A loop arginine is the most distinctive residue of this site on the target, an HPF/RaiA family ribosome-associated protein from Polaromonas. It lies beside a second arginine and a group of hydrophobic side chains, and the starting design, a 73-residue minibinder, meets it with both acidic and nonpolar residues. Structures and outcomes here are computed, with each effect reflecting how a model rates the interface rather than a measurement.

Target sequence: MQVIFESRDTEGRQFQALAEQRVRFVLRRLSWLVPQANIRLSDVNGPRGGIDKRCQVEFTTQGSGRIISTATAANWRAALEGALARAARRIVRSVQRSQVRERMQPRQALFATDL

Starting binder: SFALEERLRELGLSEEQVAKFMENVDEDDIQDIKGDIRNGLRDIAFMTLFSRLDSFGLNLPDSTIDSIIDFLQ

Modelled complex:
Amino acid sequence: MQVIFESRDTEGRQFQALAEQRVRFVLRRLSWLVPQANIRLSDVNGPRGGIDKRCQVEFTTQGSGRIISTATAANWRAALEGALARAARRIVRSVQRSQVRERMQPRQALFATDL
Amino acid sequence: SFALEERLRELGLSEEQVAKFMENVDEDDIQDIKGDIRNGLRDIAFMTLFSRLDSFGLNLPDSTIDSIIDFLQ
């Protein structure tokens, strides 16, 4: 699995190694399904104290397209973990749905007999 | 469910962790995991359980998660 990390914030860039480690850990059983992950960390500061850290996670999956999840939190790790958790759940549900469809309708077999 | 609760204690979960597990992992979750196992999707079963536990902040070792899956098999 290739992991691409981006952050415009100096403090956010310090989290690159942690973010890559966390993504690889969370998807450790599904790395074969997810060839690429894009992680973006940003500080979405407002005039009211600038307490929000945002993480966007995009997984490129085989057969399910791209799955994008975001989270905001008071700290960088919490934003990362929130986005990872949401994206991982969506991958799991996508595979479960795909498995049910594959067992019920073997459409490729029909096309193979047409010639 | 009493058998599952006892198994969790044997695997080293604290009483607080066992309570948190039993409060948040319902029968639909368990049937989803069993379904994944029956379909030969053990990696998906692992991720299904891990994702549910993570959603309420219960962090268990991989060996503990695998042992729970073995018990549910």
């Amino acid at each position: 699995m290739q992991v691409i990390f981006e952050s415009r914030d100096t403090e956010g860039r310090q989290f690159q190694a942690l973010a890559e480690q966390r993504v690889r850990f969370v998807l450790r059983r599904l790395s074969w399904l997810v060839p690429q992950a894009n992680i973006r960390l940003s500080d979405v500061n407002g005039p009211r104290g600038g307490i929000d850290k945002r993480c966007q996670v995009e997984f490129t999956t085989q057969g399910s397209g791209r799955i994008i999840s975001t989270a905001t939190a008071a700290n960088w790790r919490a934003a990362l973990e929130g986005a990872l958790a949401r994206a991982a759940r969506r991958i799991v549900r996508s595979v479960q749905r795909s498995q049910v469809r594959e067992r019920m309708q073997p459409r490729q077999a029909l096309f193979a007999t047409d010639l | 469910s009493f058998a599952l609760e006892e198994r969790l204690r044997e695997l080293g979960l604290s009483e607080e962790q066992v309570a948190k597990f039993m409060e948040n992992v319902d029968e639909d979750d368990i049937q989803d995991i069993k379904g994944d196992i029956r379909n030969g999707l053990r990696d998906i079963a692992f991720m299904t359980l891990f994702s549910r536990l993570d959603s309420f902040g219960l962090n268990l070792p991989d060996s503990t998660i695998d042992s729970i899956i073995d018990f549910l098999q």

That arginine is the target's Arg29, and its neighbor is Arg28. The binder approaches mainly through helices 4 and 5. All mutations are in the binder, and each mutant is compared with the baseline, the best design up to that point.

## Mutant D62S

D62S is predicted to destabilize the complex strongly. In the baseline, Asp62 on binder helix 5 forms a salt bridge with the target's Arg28. Serine is shorter and uncharged, and the mutant has no reliable binding pose, which suggests that this charge pair helps hold the binder in place. The starting design remains the baseline.

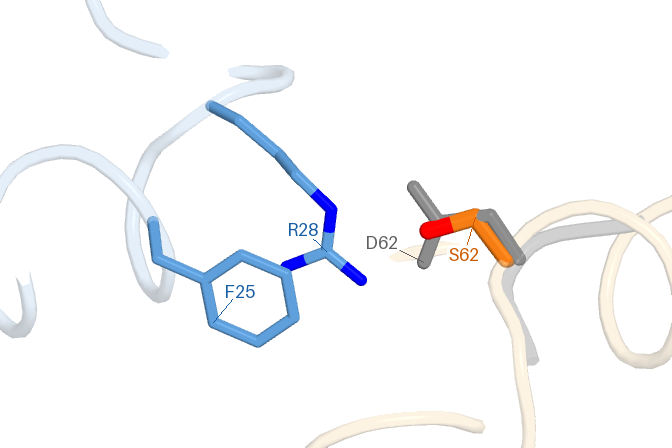
D62S overlaid on the baseline pose, with the old side chain in gray, the new one in orange and target residues Phe25 and Arg28 in blue. Only one of the repeated predictions is pictured each time, with dashes for its possible hydrogen bonds; some don't hold up in repeat predictions, and the text doesn't count them.

## Mutant D66E

D66E is predicted to leave the stability of the complex about the same. Asp66, also on binder helix 5, pairs with the target's Arg29. Glutamate keeps the salt bridge while the pose shifts, so the interface appears able to absorb an extra methylene here. With nothing gained, Asp66 stays.

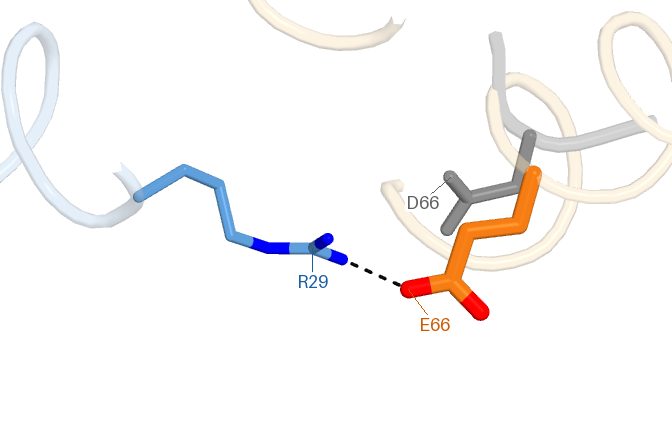
D66E with target Arg29.

## Mutant F46G

With F46G, a large destabilization is predicted. Phe46 on binder helix 4 lies against the target's Arg28 and Arg29, whose long side chains and flat charged ends make good surfaces for an aromatic ring. Glycine removes the ring and also tends to weaken helices. Either could explain why the model cannot place this mutant with confidence, and Phe46 is kept.

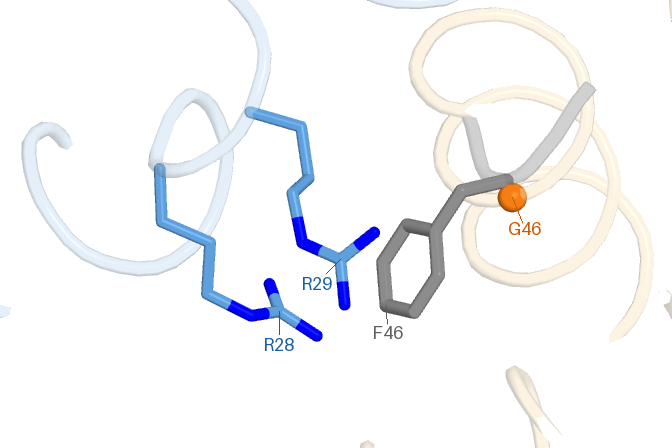
F46G superimposed on the baseline pose, near target Arg28 and Arg29.

## Mutant S51E

S51E has essentially no predicted effect on stability. Ser51 on binder helix 4 only grazes the target's Arg89, and glutamate makes similarly marginal contact with Ala88 and Arg89. The new negative charge forms no salt bridge, which may be why it brings no benefit. The baseline is unchanged.

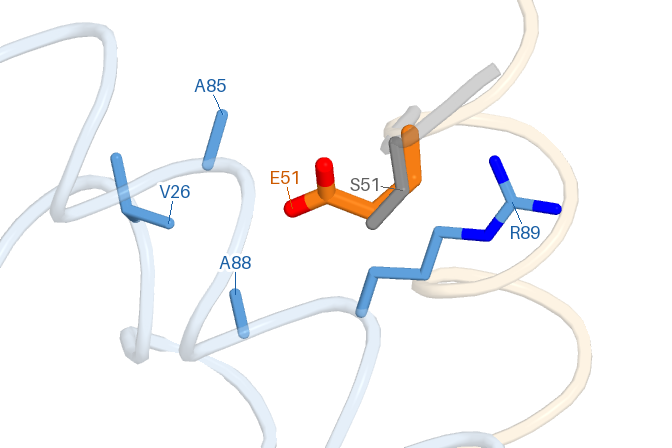
S51E with target Val26, Ala85, Ala88 and Arg89.

## Mutant I44W

I44W is predicted to destabilize the complex. The binder's Ile44, on helix 4, rests against the target's Leu30 and Val95. Tryptophan is also hydrophobic, but the mutant's pose is uncertain, and its broad, rigid ring may fit poorly where a compact branched side chain sat. The mutation is not carried forward.

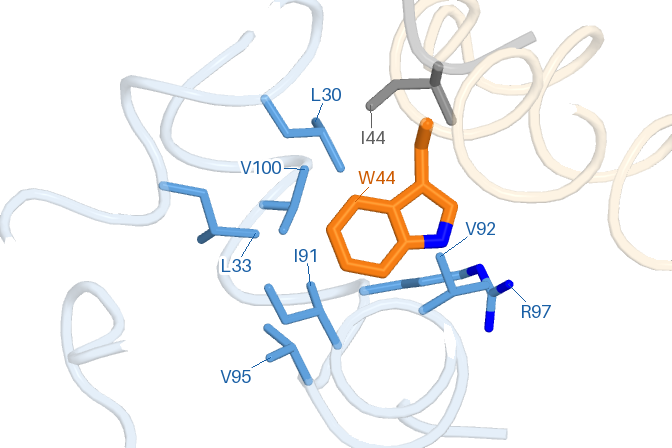
I44W among target Leu30, Leu33, Ile91, Val92, Val95, Arg97 and Val100.

## Mutant D43G

The prediction for D43G is a strongly destabilized complex. Asp43 on binder helix 4 both lies against the target's Arg29 and forms a salt bridge with it. Glycine can do neither, and no dependable pose emerges. The lost contact, the lost charge and a more flexible backbone could all contribute, and this mutant cannot separate them. Asp43 stays.

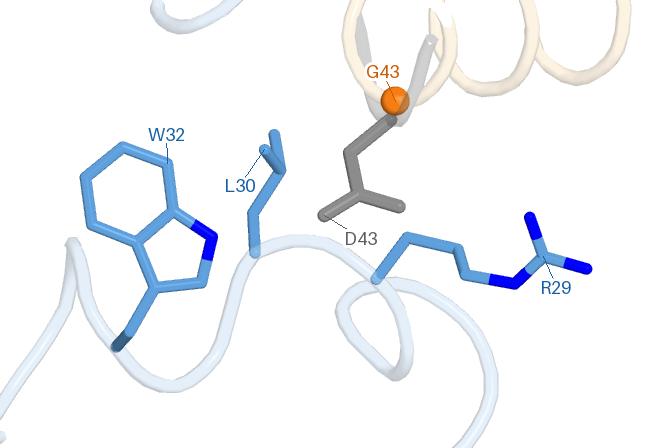
D43G overlaid on the baseline pose, with target Arg29, Leu30 and Trp32.

## Mutant D54V

D54V is predicted to destabilize the complex by a wide margin. Asp54 on binder helix 4 sits close to the target's Glu81, so valine would remove a pairing of like charges. Yet the model finds no convincing pose, and the contacts do not explain why. Valine's modest helix propensity is one possible cause. The baseline keeps Asp54.

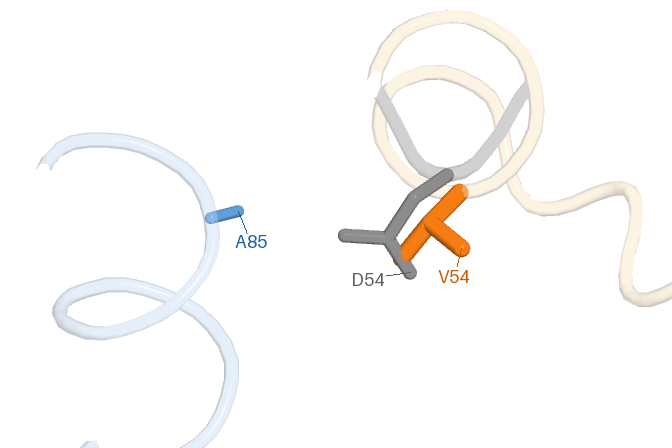
D54V placed on the baseline pose, near target Ala85.

## Mutant I44M

For I44M, the model predicts strong destabilization. Methionine offers the target's Leu30 and Val95 a flexible, unbranched chain of about the same size as isoleucine, but the binder no longer has a well-defined position. Together with I44W, this suggests that the shape of Ile44 matters and hydrophobicity alone is not enough. Isoleucine is retained.

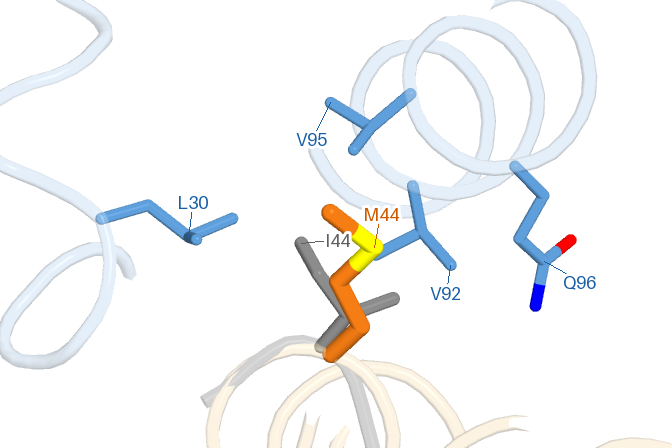
I44M superimposed on the baseline pose, with target Leu30, Val92, Val95 and Gln96.

## Mutant D62E

D62E is predicted to make the complex much less stable. Glutamate preserves the charge that the binder's Asp62 presents to the target's Arg28, but the mutant lacks a trustworthy pose. Since serine also fares badly, position 62 seems to need a carboxylate at aspartate's reach, whereas position 66 tolerates the longer acid. Asp62 stays.

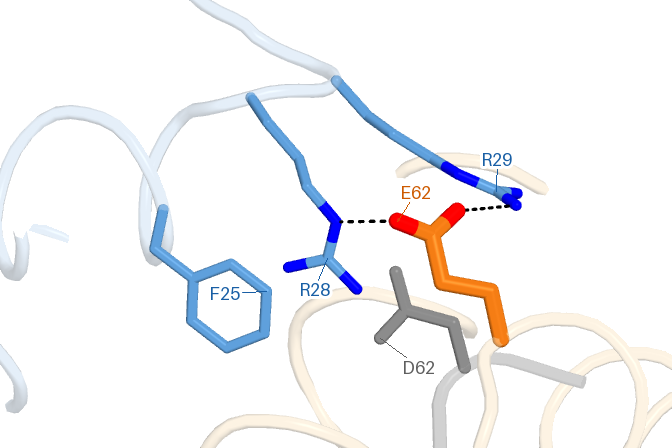
D62E with target Phe25, Arg28 and Arg29.

## Mutant F50W

F50W is predicted to stabilize the complex. Phe50 on binder helix 4 contacts the target's Phe25, and tryptophan keeps that contact while extending to Val26. The larger ring probably covers more of this hydrophobic stretch of target helix. This mutant becomes the baseline.

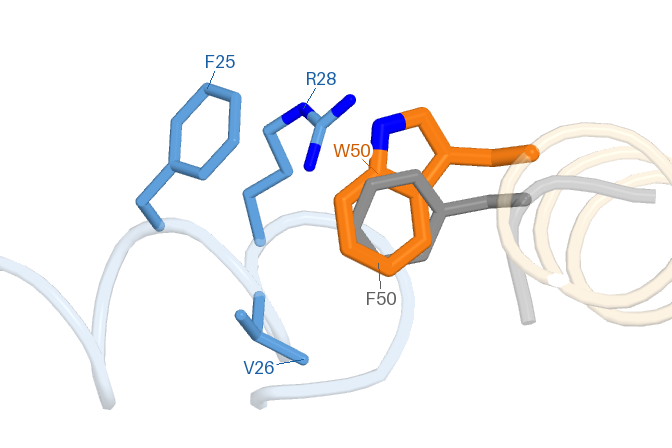
F50W with target Phe25, Val26 and Arg28.

## Mutant F46Q

A large loss of stability is predicted for F46Q. Glutamine puts a polar amide where the binder's Phe46 meets the target's Arg28 and Arg29, and the pose becomes unreliable. Glutamine suits helices well, so the missing ring is the simplest explanation covering both this mutant and F46G. The baseline still carries F50W alone.

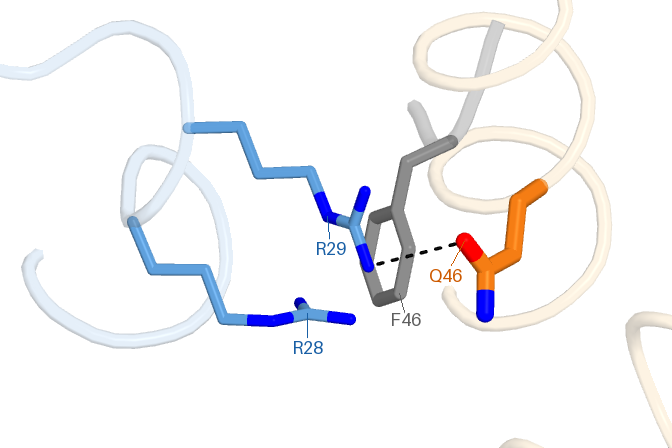
F46Q with target Arg28 and Arg29.

## Mutant M47Y

M47Y is predicted to destabilize the complex severely. In the baseline, Met47 on binder helix 4 lies against the target's Arg29 and Leu30. Tyrosine keeps Leu30, leaves Arg29 and reaches Val26 and Val92. Meanwhile, the binder's Asp43 loses its salt bridge to Arg29 and its hydrogen bond to the target's Trp32. A hydroxyl among nonpolar side chains may be costly, and the disturbance at Asp43 may add to that. The mutation is dropped.

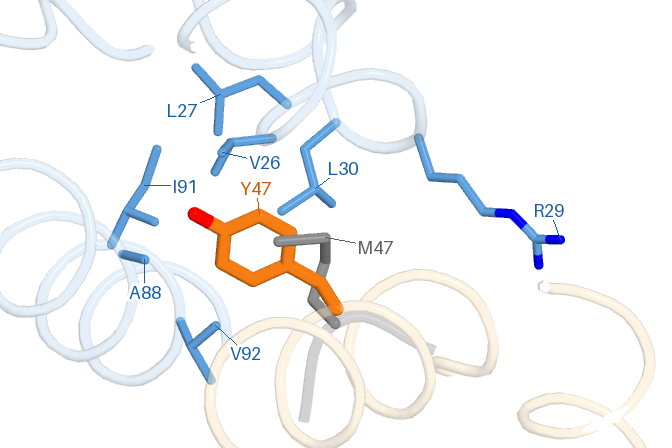
M47Y among target Val26, Leu27, Arg29, Leu30, Ala88, Ile91 and Val92.

## Mutant D66Q

With D66Q, the complex is predicted to be strongly destabilized. Glutamine cannot replace the salt bridge between the binder's Asp66 and the target's Arg29, and the model settles on no clear pose. The similarly sized glutamate was tolerated in the starting design, which points to charge as the requirement here. Asp66 is kept.

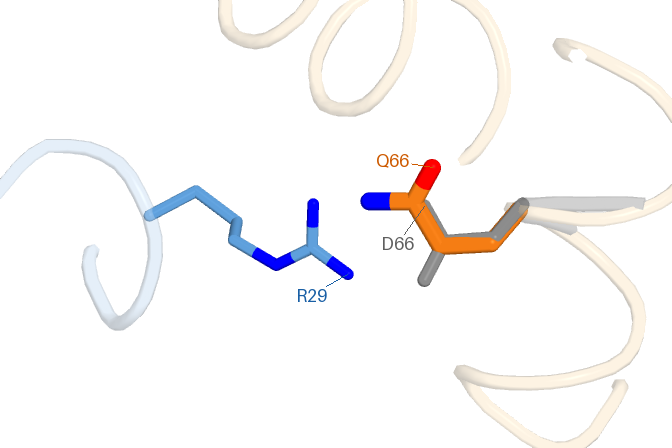
D66Q overlaid on the baseline pose, beside target Arg29.

## Mutant M47F

M47F is predicted to stabilize the complex strongly. Where methionine touched the target's Arg29 and Leu30, phenylalanine sits against Leu30, Ala88 and Val92, and the binder's Ile44 gains contact with Val92 too. A wholly nonpolar ring appears well matched to this patch.

The binder's Asp43 loses its salt bridge to Arg29 here as well, so that loss alone is unlikely to explain M47Y. The two rings differ only by a hydroxyl, which makes that group the likely source of tyrosine's poor result. The baseline is now F50W+M47F.

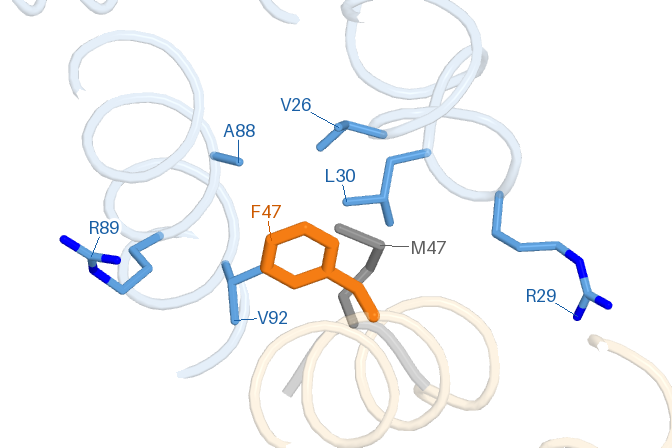
M47F among target Val26, Arg29, Leu30, Ala88, Arg89 and Val92.

## Mutant S51D

The model predicts that S51D stabilizes the complex. In this baseline, the binder's Ser51 has no consistent contact with the target. Aspartate lies against the target's Arg89 and forms a salt bridge with it. The pose shifts, and the binder's Phe47 also comes into contact with Arg89, so the gain may come from both the charge pair and the added packing. The baseline becomes F50W+M47F+S51D.

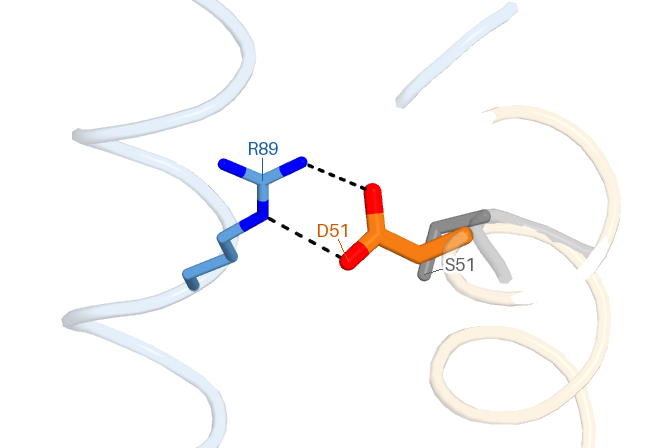
S51D with target Arg89.

## Mutant D51E

D51E is predicted to destabilize the complex sharply. It lengthens the binder side chain that now pairs with the target's Arg89, and the resulting pose is uncertain. Glutamate also made no salt bridge when tried in the starting design, though there it was neutral relative to serine. Both results suggest that aspartate's shorter reach places the charge better. Asp51 stays.

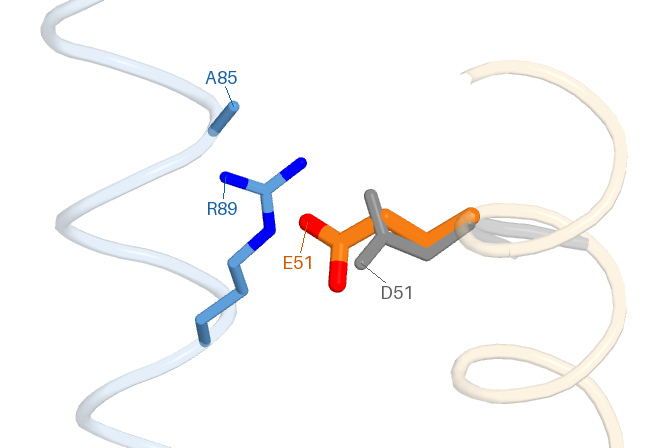
D51E superimposed on the baseline pose, with target Ala85 and Arg89.

## Mutant L41I

For L41I, strong destabilization is predicted. Leu41, in the binder loop before helix 4, contacts the target's Val95 and Gln99. Isoleucine keeps Gln99 but loses Val95, perhaps because branching nearer the backbone leaves less bulk at the tip. That loss may be only part of so large an effect. Leu41 is retained.

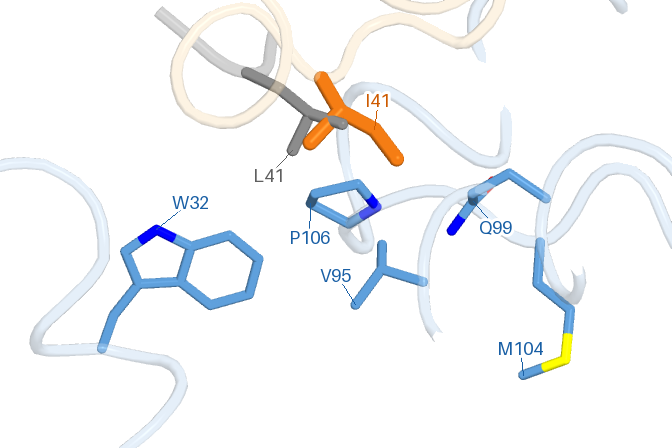
L41I with target Trp32, Val95, Gln99, Met104 and Pro106.

## The resulting design

The best design overall is F50W+M47F+S51D. Its interface is modelled with confidence, and the complex is predicted to be much more stable than the starting one.

Final binder: SFALEERLRELGLSEEQVAKFMENVDEDDIQDIKGDIRNGLRDIAFFTLWDRLDSFGLNLPDSTIDSIIDFLQ

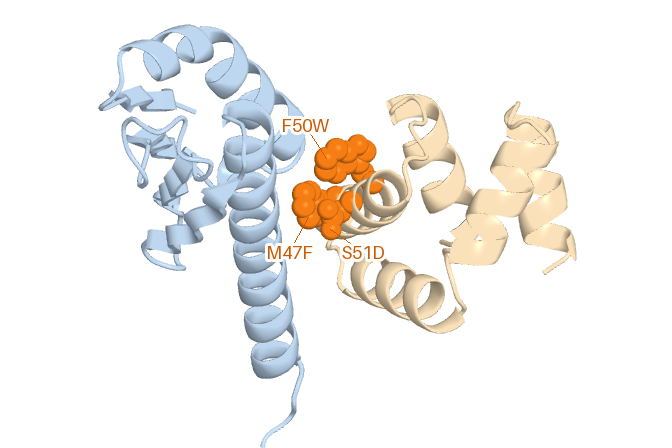
The whole final complex, with the target in pale blue, the binder in pale orange and the side chains that differ from the start as orange spheres.

## What the target wants

The predictions favor a hydrophobic face on binder helix 4. Phe47 fits against the target's Leu30, Ala88, Arg89 and Val92, while the larger Trp50 covers Phe25 and Val26. Position 46 calls for an aromatic ring against Arg28 and Arg29. Shape appears to matter for the aliphatic residues, with Ile44 meeting the target's Val92, Val95 and Gln96, and Leu41 meeting Val95 and Gln99.

Around this face, the predictions favor acids paired with the target's arginines: Asp51 with Arg89, Asp62 with Arg28, and aspartate or glutamate at position 66 with Arg29. The binder's Asp43, which ends up lying against Arg29 and hydrogen bonding to Trp32, is best kept, as is Asp54 for less clear reasons. The binder's Asp36 and Asn39 add hydrogen bonds to the target's Gln96 and Arg103, though neither is tested by mutation.

The model disfavors removing the charge at binder position 62 or 66, lengthening the acid at 51 or 62, and adding a hydroxyl to the ring at 47. It also argues against glycine at 43, glycine or glutamine at 46, valine at 54, and the hydrophobic swaps tried at 41 and 44.